Fitting a nanobody to a biotin carrier protein

The surface this nanobody covers is a patch of strands and loops, where aromatic rings and prolines lie among charged side chains. It belongs to the biotin carboxyl carrier protein of acetyl-CoA carboxylase from Hyphomicrobiales. All structures and binding outcomes here are computed, not measured.

Target sequence: PCLSRPGRRSRGDGPRSRPGPGAAPERGKTHPGAVPSPMVGTAYLRPSPEAKAFVEVGSRVEVGDKLLLIEAMKTFNEIVAPRAGTVAAIFVEDGQPVEYGEALIVIE

Starting nanobody: QVQLQESGGGLVQAGGSLRLSCAASGSTSGIMAMGWYRQAPGKQRELVAAINRLGNTDYANSVKGRFTISRDNAANTVYLQMNSLKPEDTAVYYCNVNRYDGDTGMREYWGQGTQVTVSS

Co-folded model of the target and the binder:
């Protein structure tokens, strides 16, 4: 069959049902270190296209450090770290729409 | 610091058109959005239109379909084309810029305002 299902080879395989490993993080993720969006809006990871992002995966942050901006109704809201730690994941891209409660960044 | 220079206001008859301009100068890197607010006598200042650095626009319901905001990124200038003007559009129109100022964070900058008067 030409149907392209996970044609992996490998080891005597058959089809392998497995949990979706590495599935992209989704809204409502329950990670204890997630920083949720306080509003519907547009996320910005940097202050200009040529600037460095406020943080990257691996960045160390202290309480109050800027993580990103959320624009709502042309008002820009700074999202700051609620705790010290290391940025373990960033779930949004520059210019991405976000919803209330959507997990933006994980700090561990 | 950002300096804002507005132009294009004036007196116009109902049904007429005006085009406002606002040029930003100074430290213009970091501008996240530009727009126009207006304030009539005895009223609170209200958003008219805004455009962010991505080109996304927002309009007050009262001006949708009549006003168009646009931006020339190379010149750091924002325009407001105002068509089908009504007496209730009479107000001082203010240019507004939201800029990320590094360590001090997001800052708003305002122009001095330009009067638009629509006679009935």
């Amino acid at each position: 069959p030409c149907l392209s299902r996970p044609g992996r080879r490998s080891r005597g395989d058959g089809p392998r049902s497995r949990p979706g490993p590495g599935a992209a993080p989704e809204r409502g993720k329950t990670h204890p270190g997630a920083v949720p969006s306080p509003m519907v809006g547009t996320a910005y990871l940097r202050p200009s296209p040529e600037a460095k992002a406020f943080v990257e995966v691996g960045s160390r942050v202290e309480v109050g450090d800027k993580l990103l901006l959320i624009e709502a109704m042309k008002t820009f809201n700074e999202i700051v770290a609620p705790r010290a730690g290391t940025v373990a994941a960033i779930f949004v891209e520059d210019g991405q729409p976000v919803e209330y409660g959507e997990a933006l960044i994980v700090i561990e | 610091q950002v300096q804002l220079q507005e132009s294009g206001g004036g007196l116009v008859q109902a049904g007429g058109s005006l085009r406002l301009s606002c040029a930003a100068s100074g430290s213009t890197s970091g501008i996240m959005a530009m727009g126009w607010y207006r304030q009539a006598p005895g009223k609170q200042r209200e958003l008219v239109a805004a455009i962010n650095r991505l080109g996304n626009t927002d309009y007050a319901n009262s001006v949708k379909g009549r006003f168009t905001i646009s931006r020339d990124n190379a010149a750091n200038t924002v325009y407001l084309q105002m068509n089908s003007l009504k007496p209730e559009d009479t107000a001082v129109y203010y240019c507004n810029v939201n800029r990320y100022d590094g360590d001090t964070g997001m800052r708003e900058y305002w122009g001095q305002g330009t009067q638009v008067t629509v006679s009935s």

Numbering runs sequentially along each chain, not by an antibody scheme. The nanobody starts with CDR1 against target Y44, P47 and F76, CDR2 spanning target P49, Y44 and K74, and CDR3 reaching target F54, L69 and E78. Each step edits the reference, meaning the best design so far.

Does I51F/N52W, in CDR2, improve predicted binding? No, it is a large regression. In the reference, binder N52 hydrogen bonds to target Y44 and E71, while binder I51 makes no lasting contact. The variant cannot be placed reliably, perhaps because two large rings crowd the loop.

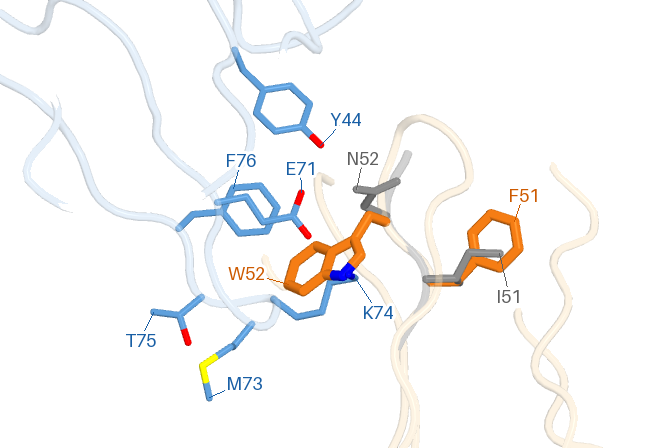
N52W and I51F laid onto the reference pose, with old side chains gray, new ones orange, and target residues including Y44, E71 and K74 blue. Only one of the repeated predictions is pictured each time, with dashes for its possible hydrogen bonds; the text counts only contacts that most of the models share.

Does N52Y/L54P tend to improve or spoil binding? It is predicted to spoil it. Binder Y52 keeps a hydrogen bond to target E71 and adds one to the backbone of K74, but gives up the bond to Y44. Binder P54 loses target G95. Elsewhere, binder L47 gains contact with target M73 and K74, but binder M106 leaves target L69 and E78, and binder D58 nears the like-charged target E71. The losses and repulsion may outweigh the gains.

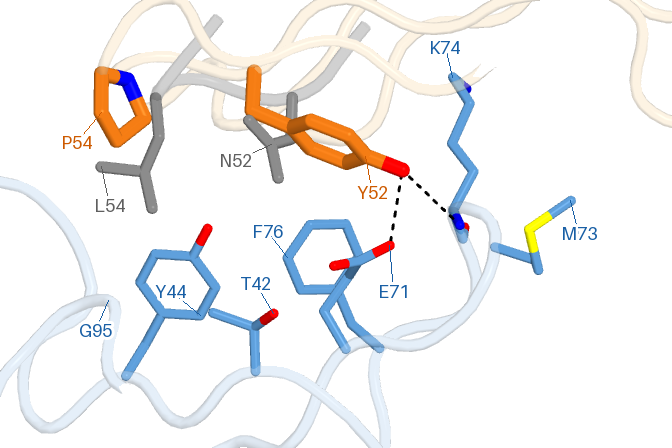
N52Y and L54P beside target Y44, E71, K74 and G95.

True or false: the CDR2 variant R53M/T57W and the reference bind about equally? False; the variant is predicted to bind far worse. Binder R53 rests against target Y44, S48 and P49, while binder T57 only grazes target K74. With hydrophobic side chains at both positions, no dependable pose emerges to show which edit matters.

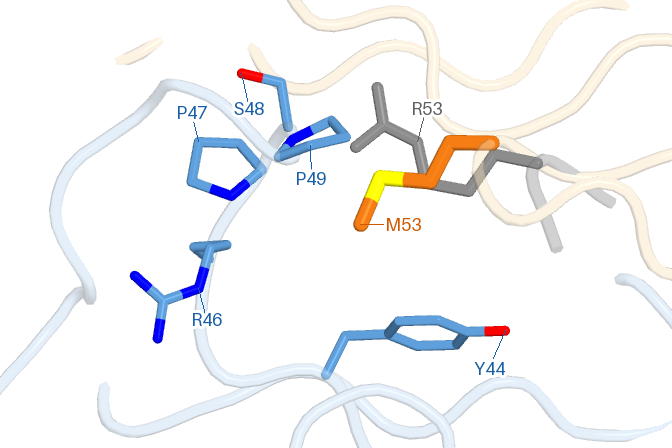
R53M with target Y44 and the loop from R46 to P49.

What's the likely effect of R53I/L54I? Likely a large loss in modelled binding. Both original binder residues lean on target Y44, and the variant finds no convincing fit. Isoleucine branches close to the backbone, so two in a row might distort CDR2.

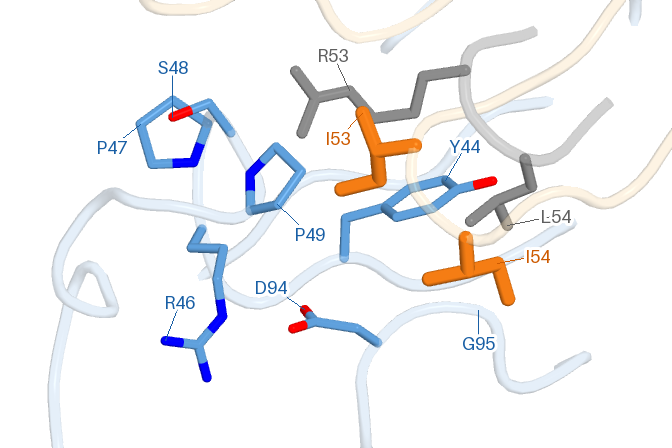
R53I and L54I near target Y44, P49 and G95.

Is N52E/N56W/D58W/M106F an improvement? No, the prediction is a large regression. The three CDR2 positions cluster around target K74, while binder M106, in CDR3, covers target L69 and F76. The variant's placement is uncertain. A glutamate beside target E71 could be repelled, though three added rings are also suspects.

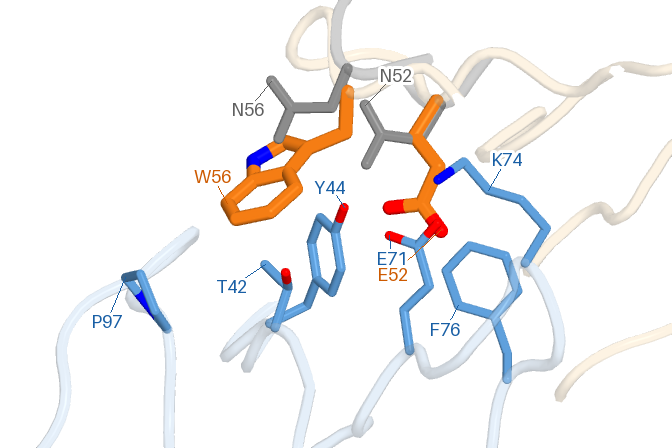
N52E and N56W overlaid on the reference pose, near target Y44, E71 and K74.

Does M32L/M106A help or harm binding? It is predicted to harm it greatly. Binder M32, in CDR1, lies against target Y44, P47 and F76, and binder M106 also meets that phenylalanine. No trustworthy complex results. Long, flexible methionines may fill this nonpolar patch in a way the shorter pair cannot.

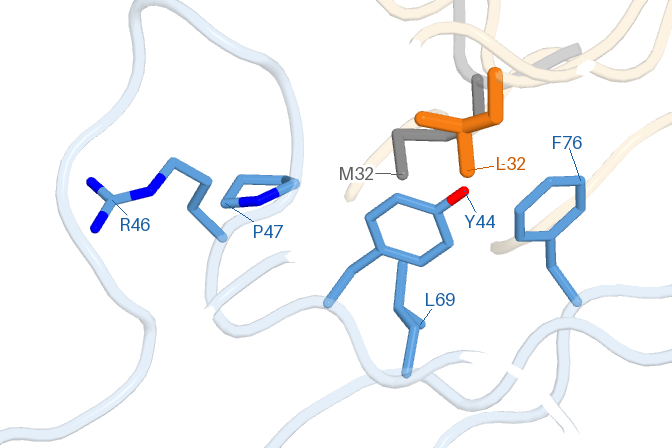
M32L among target Y44, P47, L69 and F76.

G30M/I51W/N56D/N98H binds about as well as the reference: true or false? False; its computed binding is far worse. These edits span all three CDRs, yet only binder N98 has a firm contact, with target F76. Binder G30 and N56 merely brush the surface. The variant has no clear pose, so contacts cannot explain the loss.

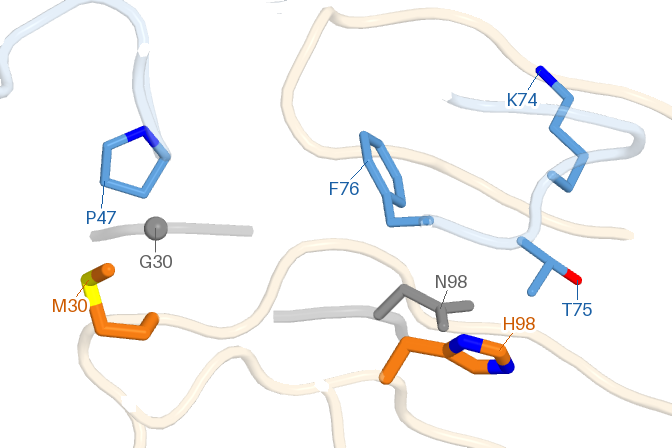
N98H and G30M with target P47, K74, T75 and F76.

What should we expect from R53M/G105N? A large predicted loss. Besides replacing the arginine next to target Y44, this changes a CDR3 glycine that skims target K66 and E78. Glycine allows unusually tight turns, which might matter here, but without a settled pose that remains a guess.

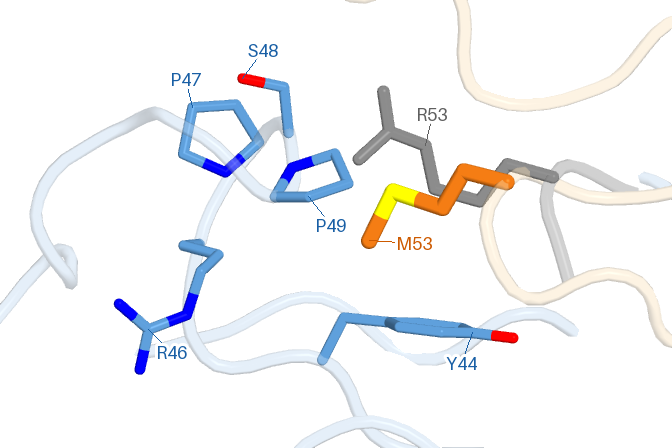
R53M beside target Y44, S48 and P49.

Does I51L/R53T/N56D/Y100R improve on the reference? No, modelled binding falls sharply. Binder Y100, in CDR3, sits on the nonpolar target residues P47, F54 and L69, where arginine's charge may be unwelcome. The variant cannot be positioned with confidence, and the three CDR2 edits could share the blame.

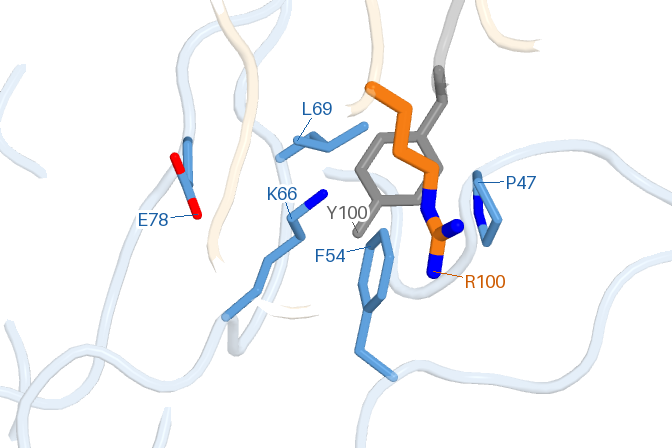
Y100R with target P47, F54, K66 and L69.

Does M32T/A50W/R53M/L54T tend to improve or spoil binding? It seems to do neither in the prediction, so the starting design remains the reference. The pose shifts. Binder W50 spreads over target E71, K74 and F76, where alanine meets only K74. Binder M53 adds target R46 and P47, binder T54 trades target G95 for D94, and binder T32 loses target Y44.

Binder D58 gains a salt bridge to target K74 and binder Y100 a hydrogen bond to target E78, while binder N52 and M106 lose their bonds to target E71 and E78. The changes appear to cancel, and methionine at binder position 53 is tolerated in this company.

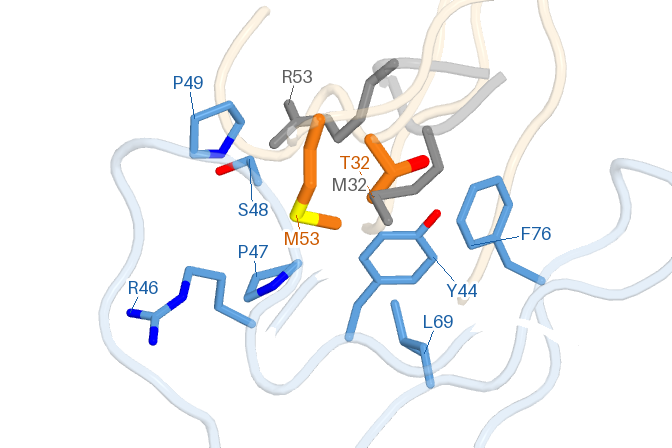
R53M and M32T near target Y44, P47, P49 and F76.

True or false: R53Y/T57Y/G102Y/D103Q binds about as well as the reference? False; it is predicted to bind better, and becomes the new reference. Binder Y53 keeps the arginine's contacts, adds target P47 and hydrogen bonds to the backbone of target R46. In CDR3, binder Y102 reaches target P47 and F54, where glycine makes no steady contact.

Aromatic rings pack well against proline, which may outweigh binder N52 leaving target E71 and binder A50 leaving target K74. Binder Y57 and Q103 have no lasting contacts, but no edit is tested alone, and all four carry forward.

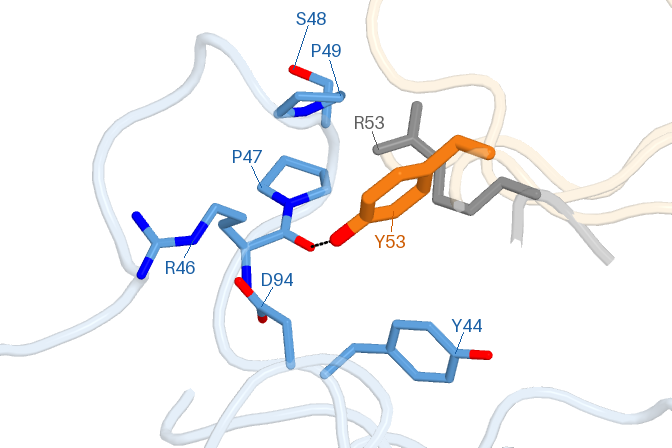
R53Y alongside target Y44 and the loop from R46 to P49.

What's the likely effect of M32R/Y53I/Y102P/T104S? Likely a large drop in computed binding. This removes both new binder tyrosines around target P47 and puts a charge where binder M32 meets target Y44, P47, L69 and F76. Binder T104 has no steady contact to lose. No reliable pose remains, plausibly because so much packing is disturbed.

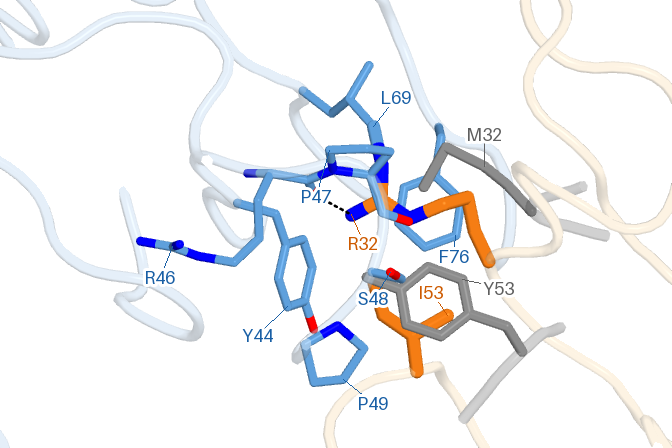
M32R and Y53I with target Y44, P47, L69 and F76.

Does L54Y/M106S represent an improvement? No, a predicted regression. Binder Y54 extends beyond target Y44 to D94 and G95. Binder S106 hydrogen bonds to the backbone of target F76 but lacks methionine's packing against target L69, F76 and E78. The pose shifts, and binder M32, A33 and Y53 each lose some packing, which the new contacts apparently cannot repay.

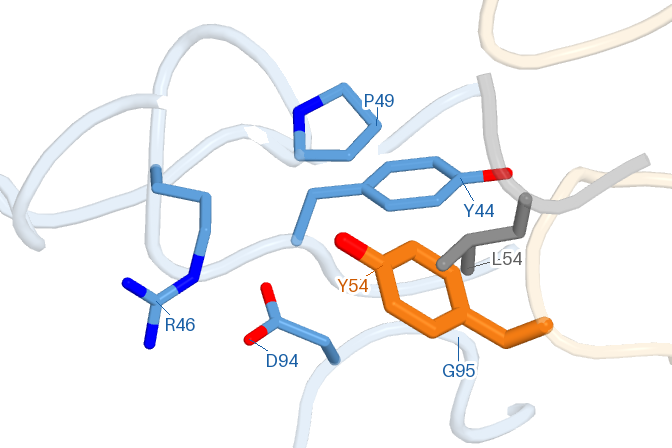
L54Y near target Y44, D94 and G95.

Does Y53I/L54A/Y102S/Q103S strengthen or weaken binding? It is expected to weaken it greatly. Every side chain shrinks, including binder Y53 and L54 on target Y44, and binder Y102 on target P47 and F54. The variant has no well-defined placement, possibly because it covers too little of that surface.

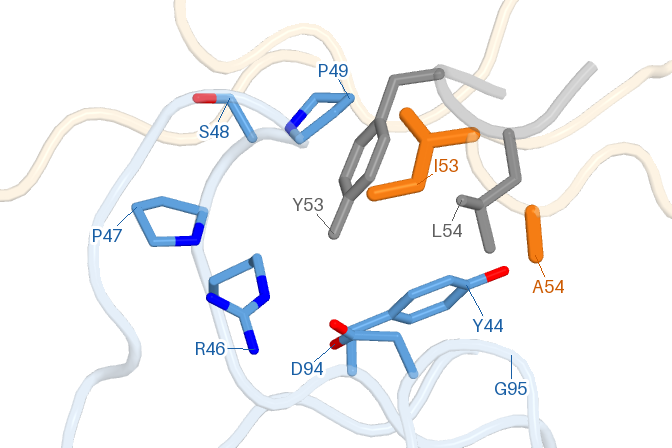
Y53I and L54A with target Y44, P47, P49 and D94.

Y53I/Y100F and the reference bind about equally: true or false? False; the variant is predicted to bind worse. Binder I53 keeps target S48 and P49 but loses Y44, P47 and the backbone bond to R46. Binder F100 preserves the tyrosine's packing and adds target K66, while binder A50 and N52 regain target K74 and E71. The lost ring at binder position 53 looks the likelier cause.

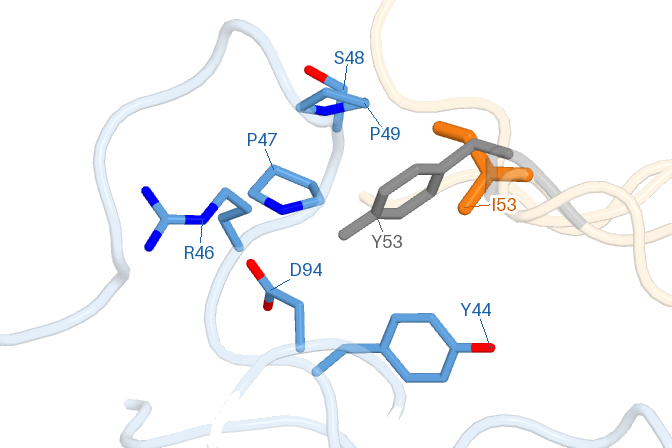
Y53I beside target Y44, R46, S48 and P49.

What is M32R/Y53I likely to do? Cause a large loss in predicted binding. Even with binder Y102 retained, no credible pose appears. Since Y53I still permits one alongside Y100F, suspicion falls on an arginine facing the nonpolar target L69 and F76, although that edit is never tried alone.

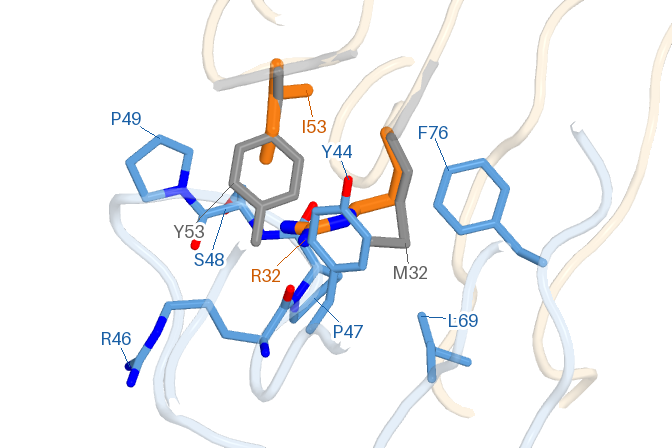
M32R and Y53I laid onto the reference pose, near target Y44, P47 and F76.

Does N52T/Y100H improve binding? Yes, it is a predicted improvement, and both edits are kept. Binder T52 preserves the hydrogen bond to target Y44 and now also presses against it, as suits a side chain with both hydroxyl and methyl groups. Binder H100 stays on target P47 and F54, giving up L69 and gaining a hydrogen bond to K66. Binder N56 also bonds to target Y44, while packing on target K74 passes from binder D58 to A50. Either edit, or both, may account for the gain.

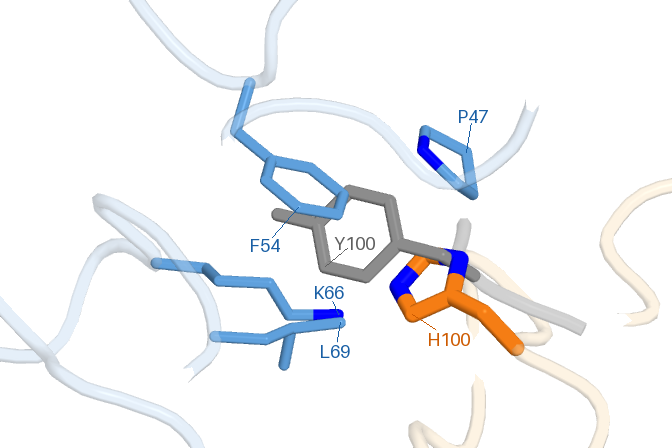
Y100H with target P47, F54, K66 and L69.

The best design overall is therefore N52T/R53Y/T57Y/Y100H/G102Y/D103Q. It is predicted to bind far better than the start, with moderate confidence in its modelled interface.

Final nanobody: QVQLQESGGGLVQAGGSLRLSCAASGSTSGIMAMGWYRQAPGKQRELVAAITYLGNYDYANSVKGRFTISRDNAANTVYLQMNSLKPEDTAVYYCNVNRHDYQTGMREYWGQGTQVTVSS

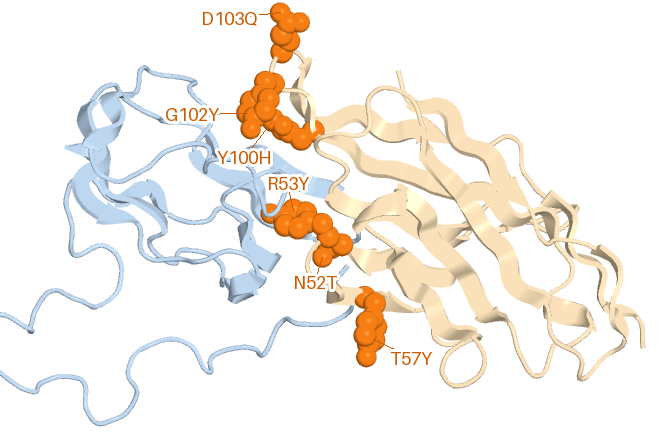
The whole final complex, with the target pale blue, the binder pale orange, and side chains that differ from the start as orange spheres.

The predictions favor a binder that surrounds target P47 with rings. Binder Y53 lies along that loop and bonds to its backbone, while binder H100 and Y102 cover target P47 and F54. Target Y44 appears to suit compact hydrogen-bonding partners, binder T52 and N56, with binder L54 packed alongside. Flexible, nonpolar methionines at binder positions 32 and 106 cover target L69 and F76, binder A33 and N98 also meet that phenylalanine, and binder D58 forms a salt bridge with target K74.

Because every step combines edits, the cautions are inferences too. On the binder, the predictions disfavor a large ring or an acid at 52, isoleucine at 53, arginine at 32 or 100, and replacing the methionine at 106. They favor adding aromatic contact and hydrogen bonds while keeping the target's nonpolar patch covered.